# Editing a minibinder against a Roadblock/LAMTOR2 domain

The target is a bacterial Roadblock/LAMTOR2 domain-containing protein.

Target sequence: MTEIQKILAEFTNIEGVHTACLVGRDGFLLDSLARAGIDSEMIGAIASSGFGSAESMGNQLGQGDLRMTMFEFANGPVMFAPVGEEAFLVIVADQETNLGWIRISIKKNSKKIQQVAAL

Starting binder sequence: EPKPNVKTEDELEDYFYDRLLESYIRRGLSGKDGWPVIDEAEAAFKRRIEASKDPQAVAIAVQELLA

Here is the predicted structure of the unmutated complex.
Amino acid sequence: MTEIQKILAEFTNIEGVHTACLVGRDGFLLDSLARAGIDSEMIGAIASSGFGSAESMGNQLGQGDLRMTMFEFANGPVMFAPVGEEAFLVIVADQETNLGWIRISIKKNSKKIQQVAAL
Amino acid sequence: EPKPNVKTEDELEDYFYDRLLESYIRRGLSGKDGWPVIDEAEAAFKRRIEASKDPQAVAIAVQELLA
Repeated sequence: MTEIQKILAEFTNIEGVHTACLVGRDGFLLDSLARAGIDSEMIGAIASSGFGSAESMGNQLGQGDLRMTMFEFANGPVMFAPVGEEAFLVIVADQETNLGWIRISIKKNSKKIQQVAAL
Repeated sequence: EPKPNVKTEDELEDYFYDRLLESYIRRGLSGKDGWPVIDEAEAAFKRRIEASKDPQAVAIAVQELLA
């Protein structure tokens, strides 16, 4: 496993979390741990558009910097969080996951991911 | 409970978030209803960092805060 993947494993070790990706804000996948059958590069491309729109919305509404966003889907959440100025995390989980565990883990690991990925 | 042994700012951050996670799970929190608990803990942590530049002293205060 890469050093980035070792940190991403802290997310996939959370009950219900099956996919963790580090994505450049330009849409390129930097690294991932994903469930079989998931196209992580396609996730990166799609997610970067959603992340950019969320950042733009916060700016336009005067809400400040984006800390995290979550889409609640029928089968579970998809969460985005910034990692420095150049990247963001995508976390995909089942309905029964612990959202607080994911959020705390994002806050714990954001700086470490930046350091390891040279961001 | 043993006192923490924290020497650096990075170790202090790890200690804080590990303790916060432990407390969050111990309280049975799982969803957005626990968001204020996370936010209040972070605010208290930031105030302690502002009050002291000794990571060990702050870690002891964190241990008490999140006991």

Every structure and every effect on binding described here is predicted by computation, not measured.

## The loop and its flanking helices

The first design, S30A, leaves predicted affinity about the same, so the starting sequence remains the working design. Binder loop residue S30 forms backbone-to-backbone hydrogen bonds with target L99 and G100, whereas alanine only grazes target N98. Binder W35 also loses its packing against L99 and G100, which suggests that this local arrangement has some slack.

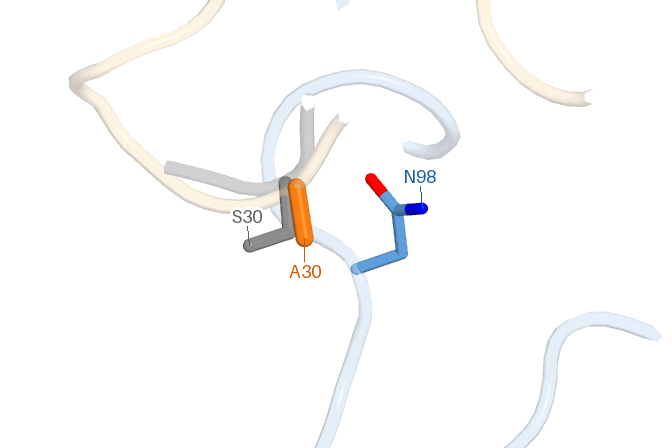
S30A beside target N98, with the old side chain in gray, the new one in orange and the target in blue. These views use one predicted model apiece and draw its polar contacts as dashes; some don't hold up in repeat predictions, and the text doesn't count them.

L20A+L21F+E42Y is expected to be a much weaker binder. In the working design, L20 and L21 of the first helix rest against target I104, with L21 also reaching target W101, while E42 of the second helix forms a salt bridge with target K107. The variant cannot be placed reliably, so its contacts are unknown. A poorer hydrophobic fit and the lost charge are both plausible causes.

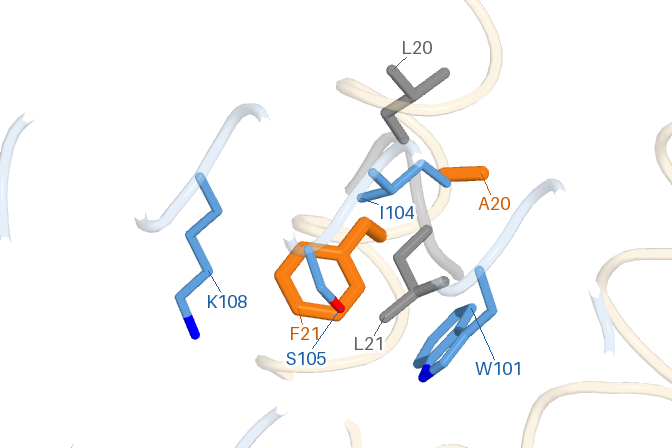
L20A and L21F with target W101, I104, S105 and K108.

R27N scores about level with the working design and is not kept. Neither side chain holds a lasting contact with the target. Binder W35 again loses its packing on target L99 and G100 at no apparent cost.

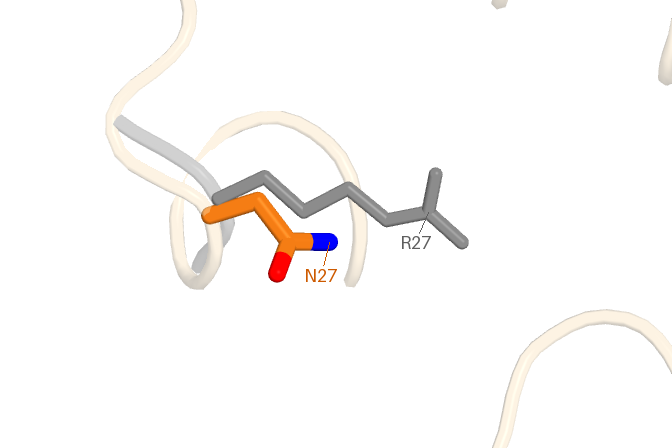
R27N, with no target residue close enough to show.

With E13T+S30V+E42R, predicted affinity is lower. Binder E13 only brushes target K111 and S30 bonds through its backbone, but arginine at 42 brings a positive charge to the position that paired with target K107. Repulsion is a reasonable suspect, though the edits are not separated and no dependable model of the complex emerges.

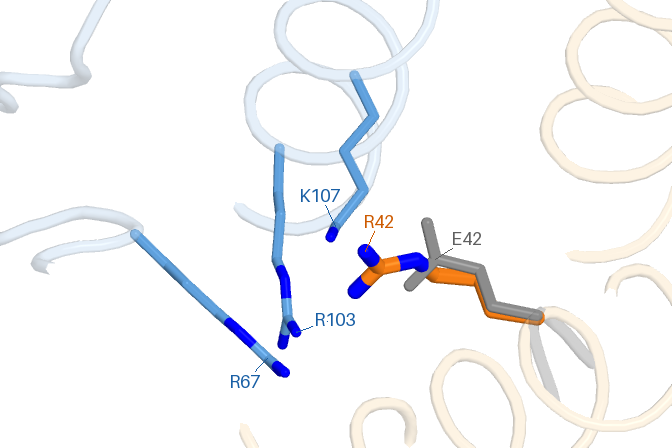
E42R laid onto the earlier design's pose, with target R67, R103 and K107.

## The first helix and positions outside the contact surface

D14G+D18H is predicted to weaken binding. Binder D14 forms a salt bridge with target K112, and D18 with target K108. The variant's binding mode is uncertain, but it removes acids facing a lysine-rich helix, and glycine may also loosen the binder's own helix.

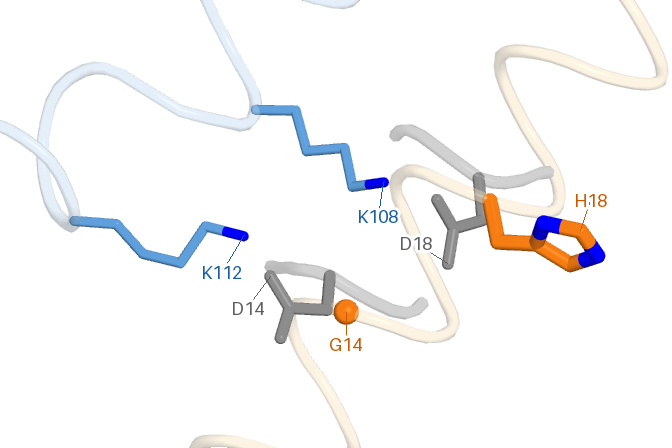
D14G and D18H with target K108 and K112.

E13W+L66F is a better predicted binder and becomes the working design. The contacts do not explain the gain. W13 gives up the glutamate's faint touch on target K111, position 66 in the binder's third helix engages the target neither before nor after, and binder W35 comes away from target L99 and G100. Either aromatic might improve packing within the binder.

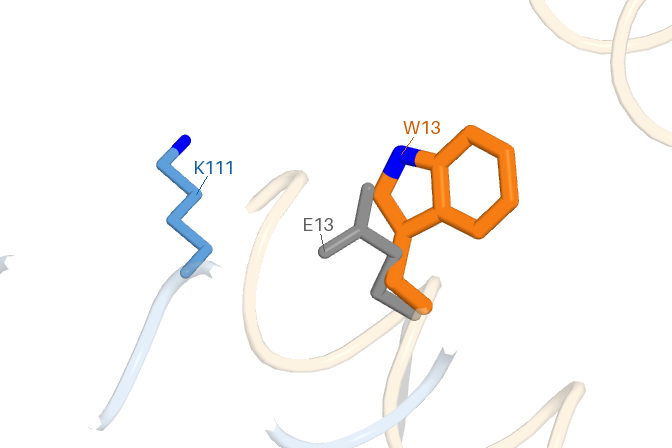
E13W with target K111.

Adding I49Q+S52D makes no real difference to predicted affinity, and the pair is set aside. Binder position 49 lies in the second helix and 52 in the following loop, both without regular target contact in either form. Binder W13 gains a hydrogen bond to the backbone of target K108, with no evident net benefit.

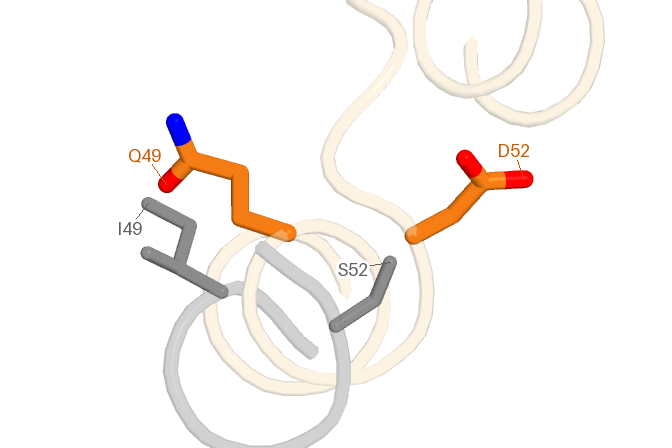
I49Q and S52D, with no target residue within drawing range.

F45L scores far below the working design. Neither residue at this second-helix position stays in contact with the target, yet the interface shifts. Binder D39 trades its salt bridge with target R103 for one with R67, binder W35 gains packing on target K107, and binder K32 leaves target M70. The smaller side chain may change how the helix sits, unfavorably in this sequence.

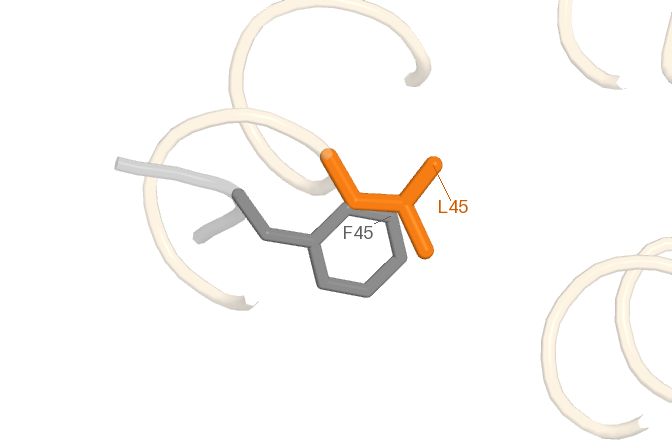
F45L, with no target residue near enough to draw.

S52D alone leaves predicted binding essentially unchanged and is not carried forward. Like the serine, the aspartate finds no stable partner on the target, so extra negative charge here seems to offer little.

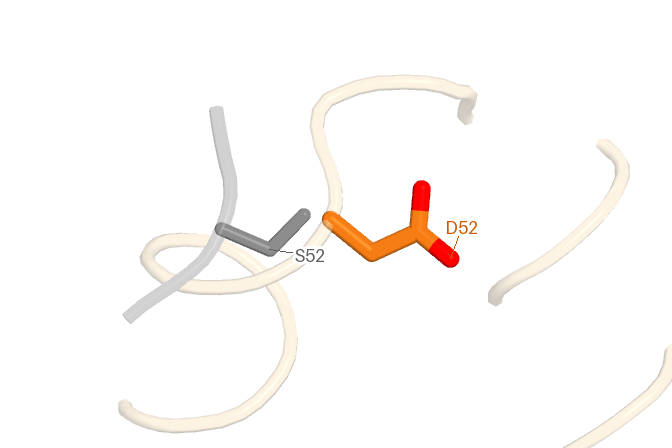
S52D, with no target residue close enough to appear.

## The second helix and its neighbors

I25A+E42D is a far poorer predicted binder. In the working design, I25 lies against target W101 and E42 pairs with target K107. Alanine offers less hydrophobic surface, and aspartate keeps the charge but is a methylene shorter. Either could fall short of its partner, though the modelled complex is too uncertain to tell.

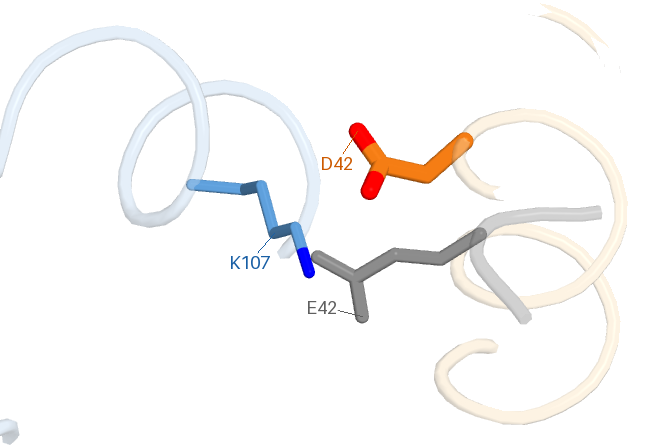
E42D with target K107.

Predicted affinity is much lower for D39A. The edit removes the carboxylate that pairs with target R103, and the binder no longer settles into a well-defined position. Since alanine generally suits a helix, this single edit points to a need for the acid.

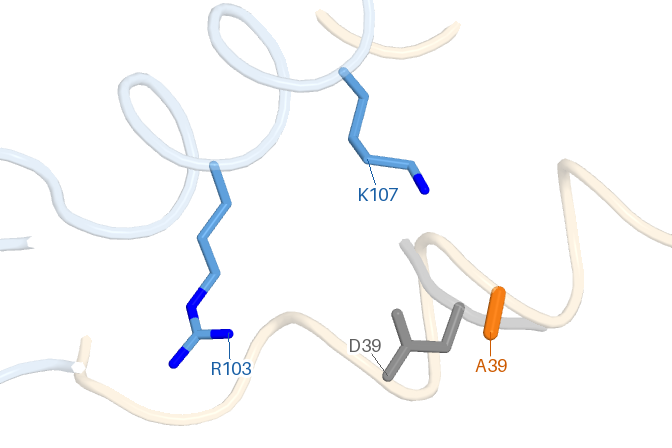
D39A with target R103 and K107.

I38E+D39E+E42D is predicted to weaken binding sharply. Binder I38 nestles among target G100, R103, I104 and K107, while binder D39 and E42 pair with R103 and K107 respectively. No trustworthy structure shows the replacements. Glutamate at 38 probably pays for burying a charge against I104 and the aliphatic stems of the basic residues, and the altered reach of the other acids may add to the cost.

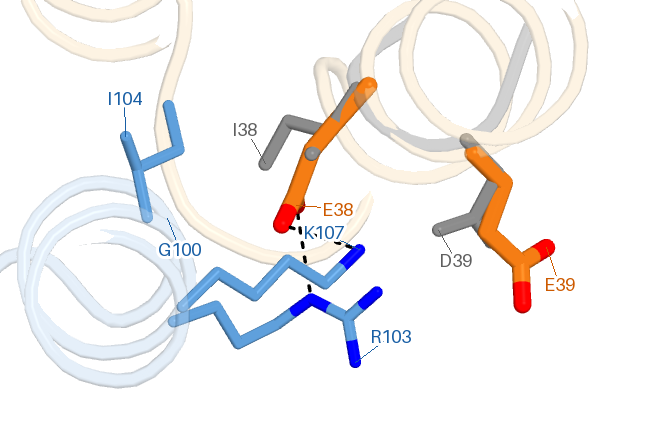
I38E and D39E with target G100, R103, I104 and K107.

P36A+F45L+S52D is expected to be a much stronger binder, and all three edits enter the working design. None of these positions consistently touches the target before or after, but their neighbors rearrange. Binder G31 gains a backbone hydrogen bond to target R103, and binder W35 moves off target M68 and onto R67 and K107. Binder K32 loses its packing on target M70, and binder D39 its salt bridge with target R103.

On their own, F45L scores far below the same parent and S52D about level with it. Replacing the rigid proline early in the second helix may allow a seating that suits L45, but P36A is never tried alone, so the credit belongs to the combination.

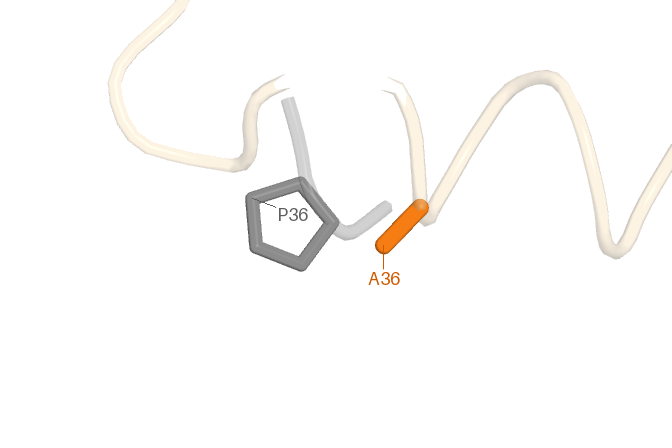
P36A, with no target residue within drawing range.

On this background, I49Q gives higher predicted affinity and is kept. Neither isoleucine nor glutamine maintains a target contact, so the interface offers no explanation. The earlier I49Q+S52D design was neutral, which hints that the benefit depends on A36, L45 or both.

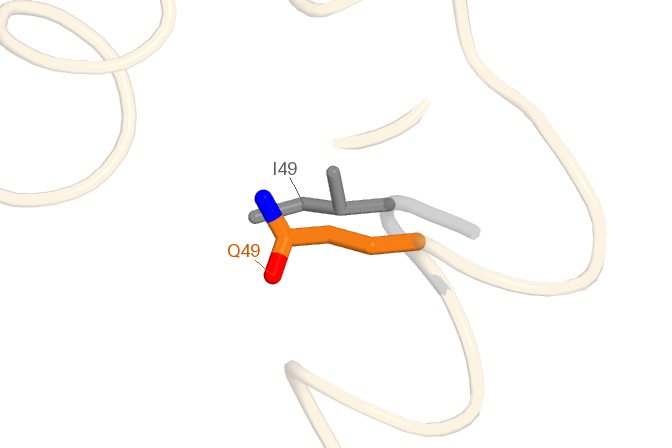
I49Q, with no target residue near enough to show.

## Around target W101 and I104

Y17F+L21F+E42R scores far below the working design. Before the edits, binder Y17 lies along target K107 and K108, L21 covers target W101 and I104, and E42 pairs with target K107. Afterwards there is no reliable docked arrangement. The missing hydroxyl, the bulkier ring at 21 and the reversed charge could each contribute.

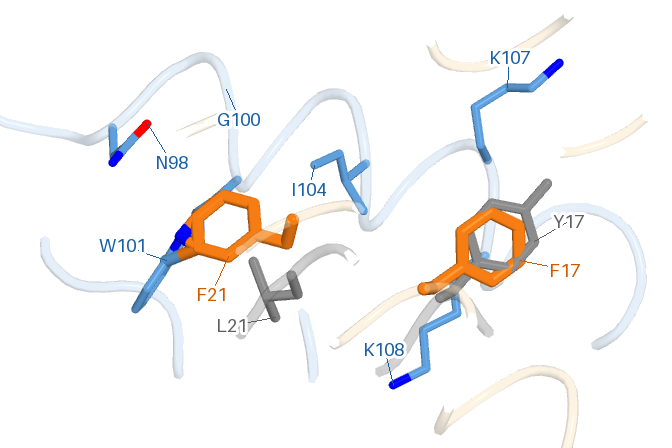
Y17F and L21F with target N98, G100, W101, I104, K107 and K108.

L21F+G31K+A51K is a much poorer predicted binder, and its placement on the target is unresolved. Phenylalanine may crowd target W101 and I104 where leucine fits. Lysine may distort the loop that lets binder G31 bond through its backbone to target R103, and it brings like charges together. Binder A51 has no persistent target contact to lose.

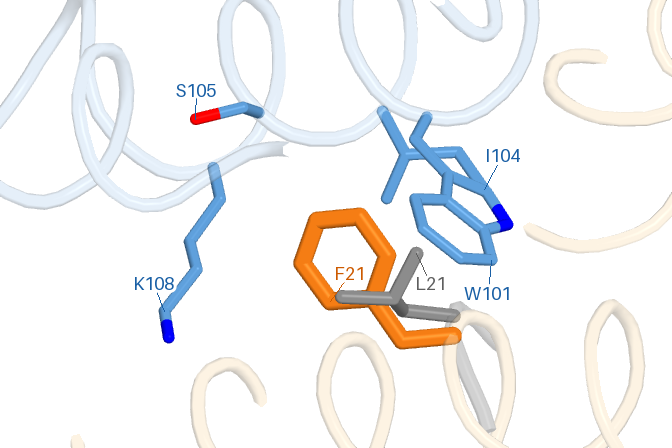
L21F with target W101, I104, S105 and K108.

## The interface as a whole

The best design carries E13W+P36A+F45L+I49Q+S52D+L66F. It is expected to be a far stronger binder than the start, and its interface is modelled with confidence.

Final sequence: EPKPNVKTEDELWDYFYDRLLESYIRRGLSGKDGWAVIDEAEAALKRRQEADKDPQAVAIAVQELFA

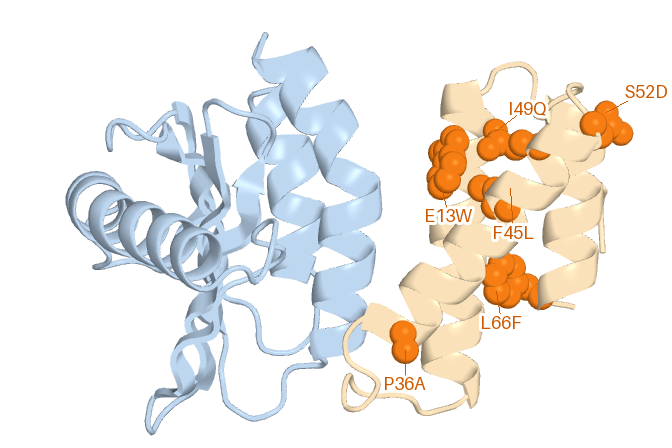
The final complex, with the target in pale blue, the binder in pale orange and the side chains that differ from the start as orange spheres.

The predictions favor a hydrophobic center bordered by acids. Binder L20, L21, Y24, I25 and I38 cover the target patch of G100, W101 and I104. Aromatics lie against long basic side chains: binder Y17 on target K107 and K108, and binder W35 on target R67, R103 and K107. Around them, binder D10, D14, D18, D39 and E42 pair with target K111, K112, K108, R67 and K107 respectively. The binder loop adds backbone hydrogen bonds from L29, S30 and G31 to target N98, L99 and R103.

The case for an acid is clearest at binder 39, where its removal was tested alone, although its partner varies between models. Evidence from combined edits argues against stripping the first helix of D14 and D18, replacing E42, shrinking L20 or I25, putting phenylalanine at 21, or charging 31 or 38. The predicted gains all come from positions without steady target contact, so the favored approach is to preserve the contact residues and vary the framework behind them, including in combinations, since an edit's effect can reverse with its background.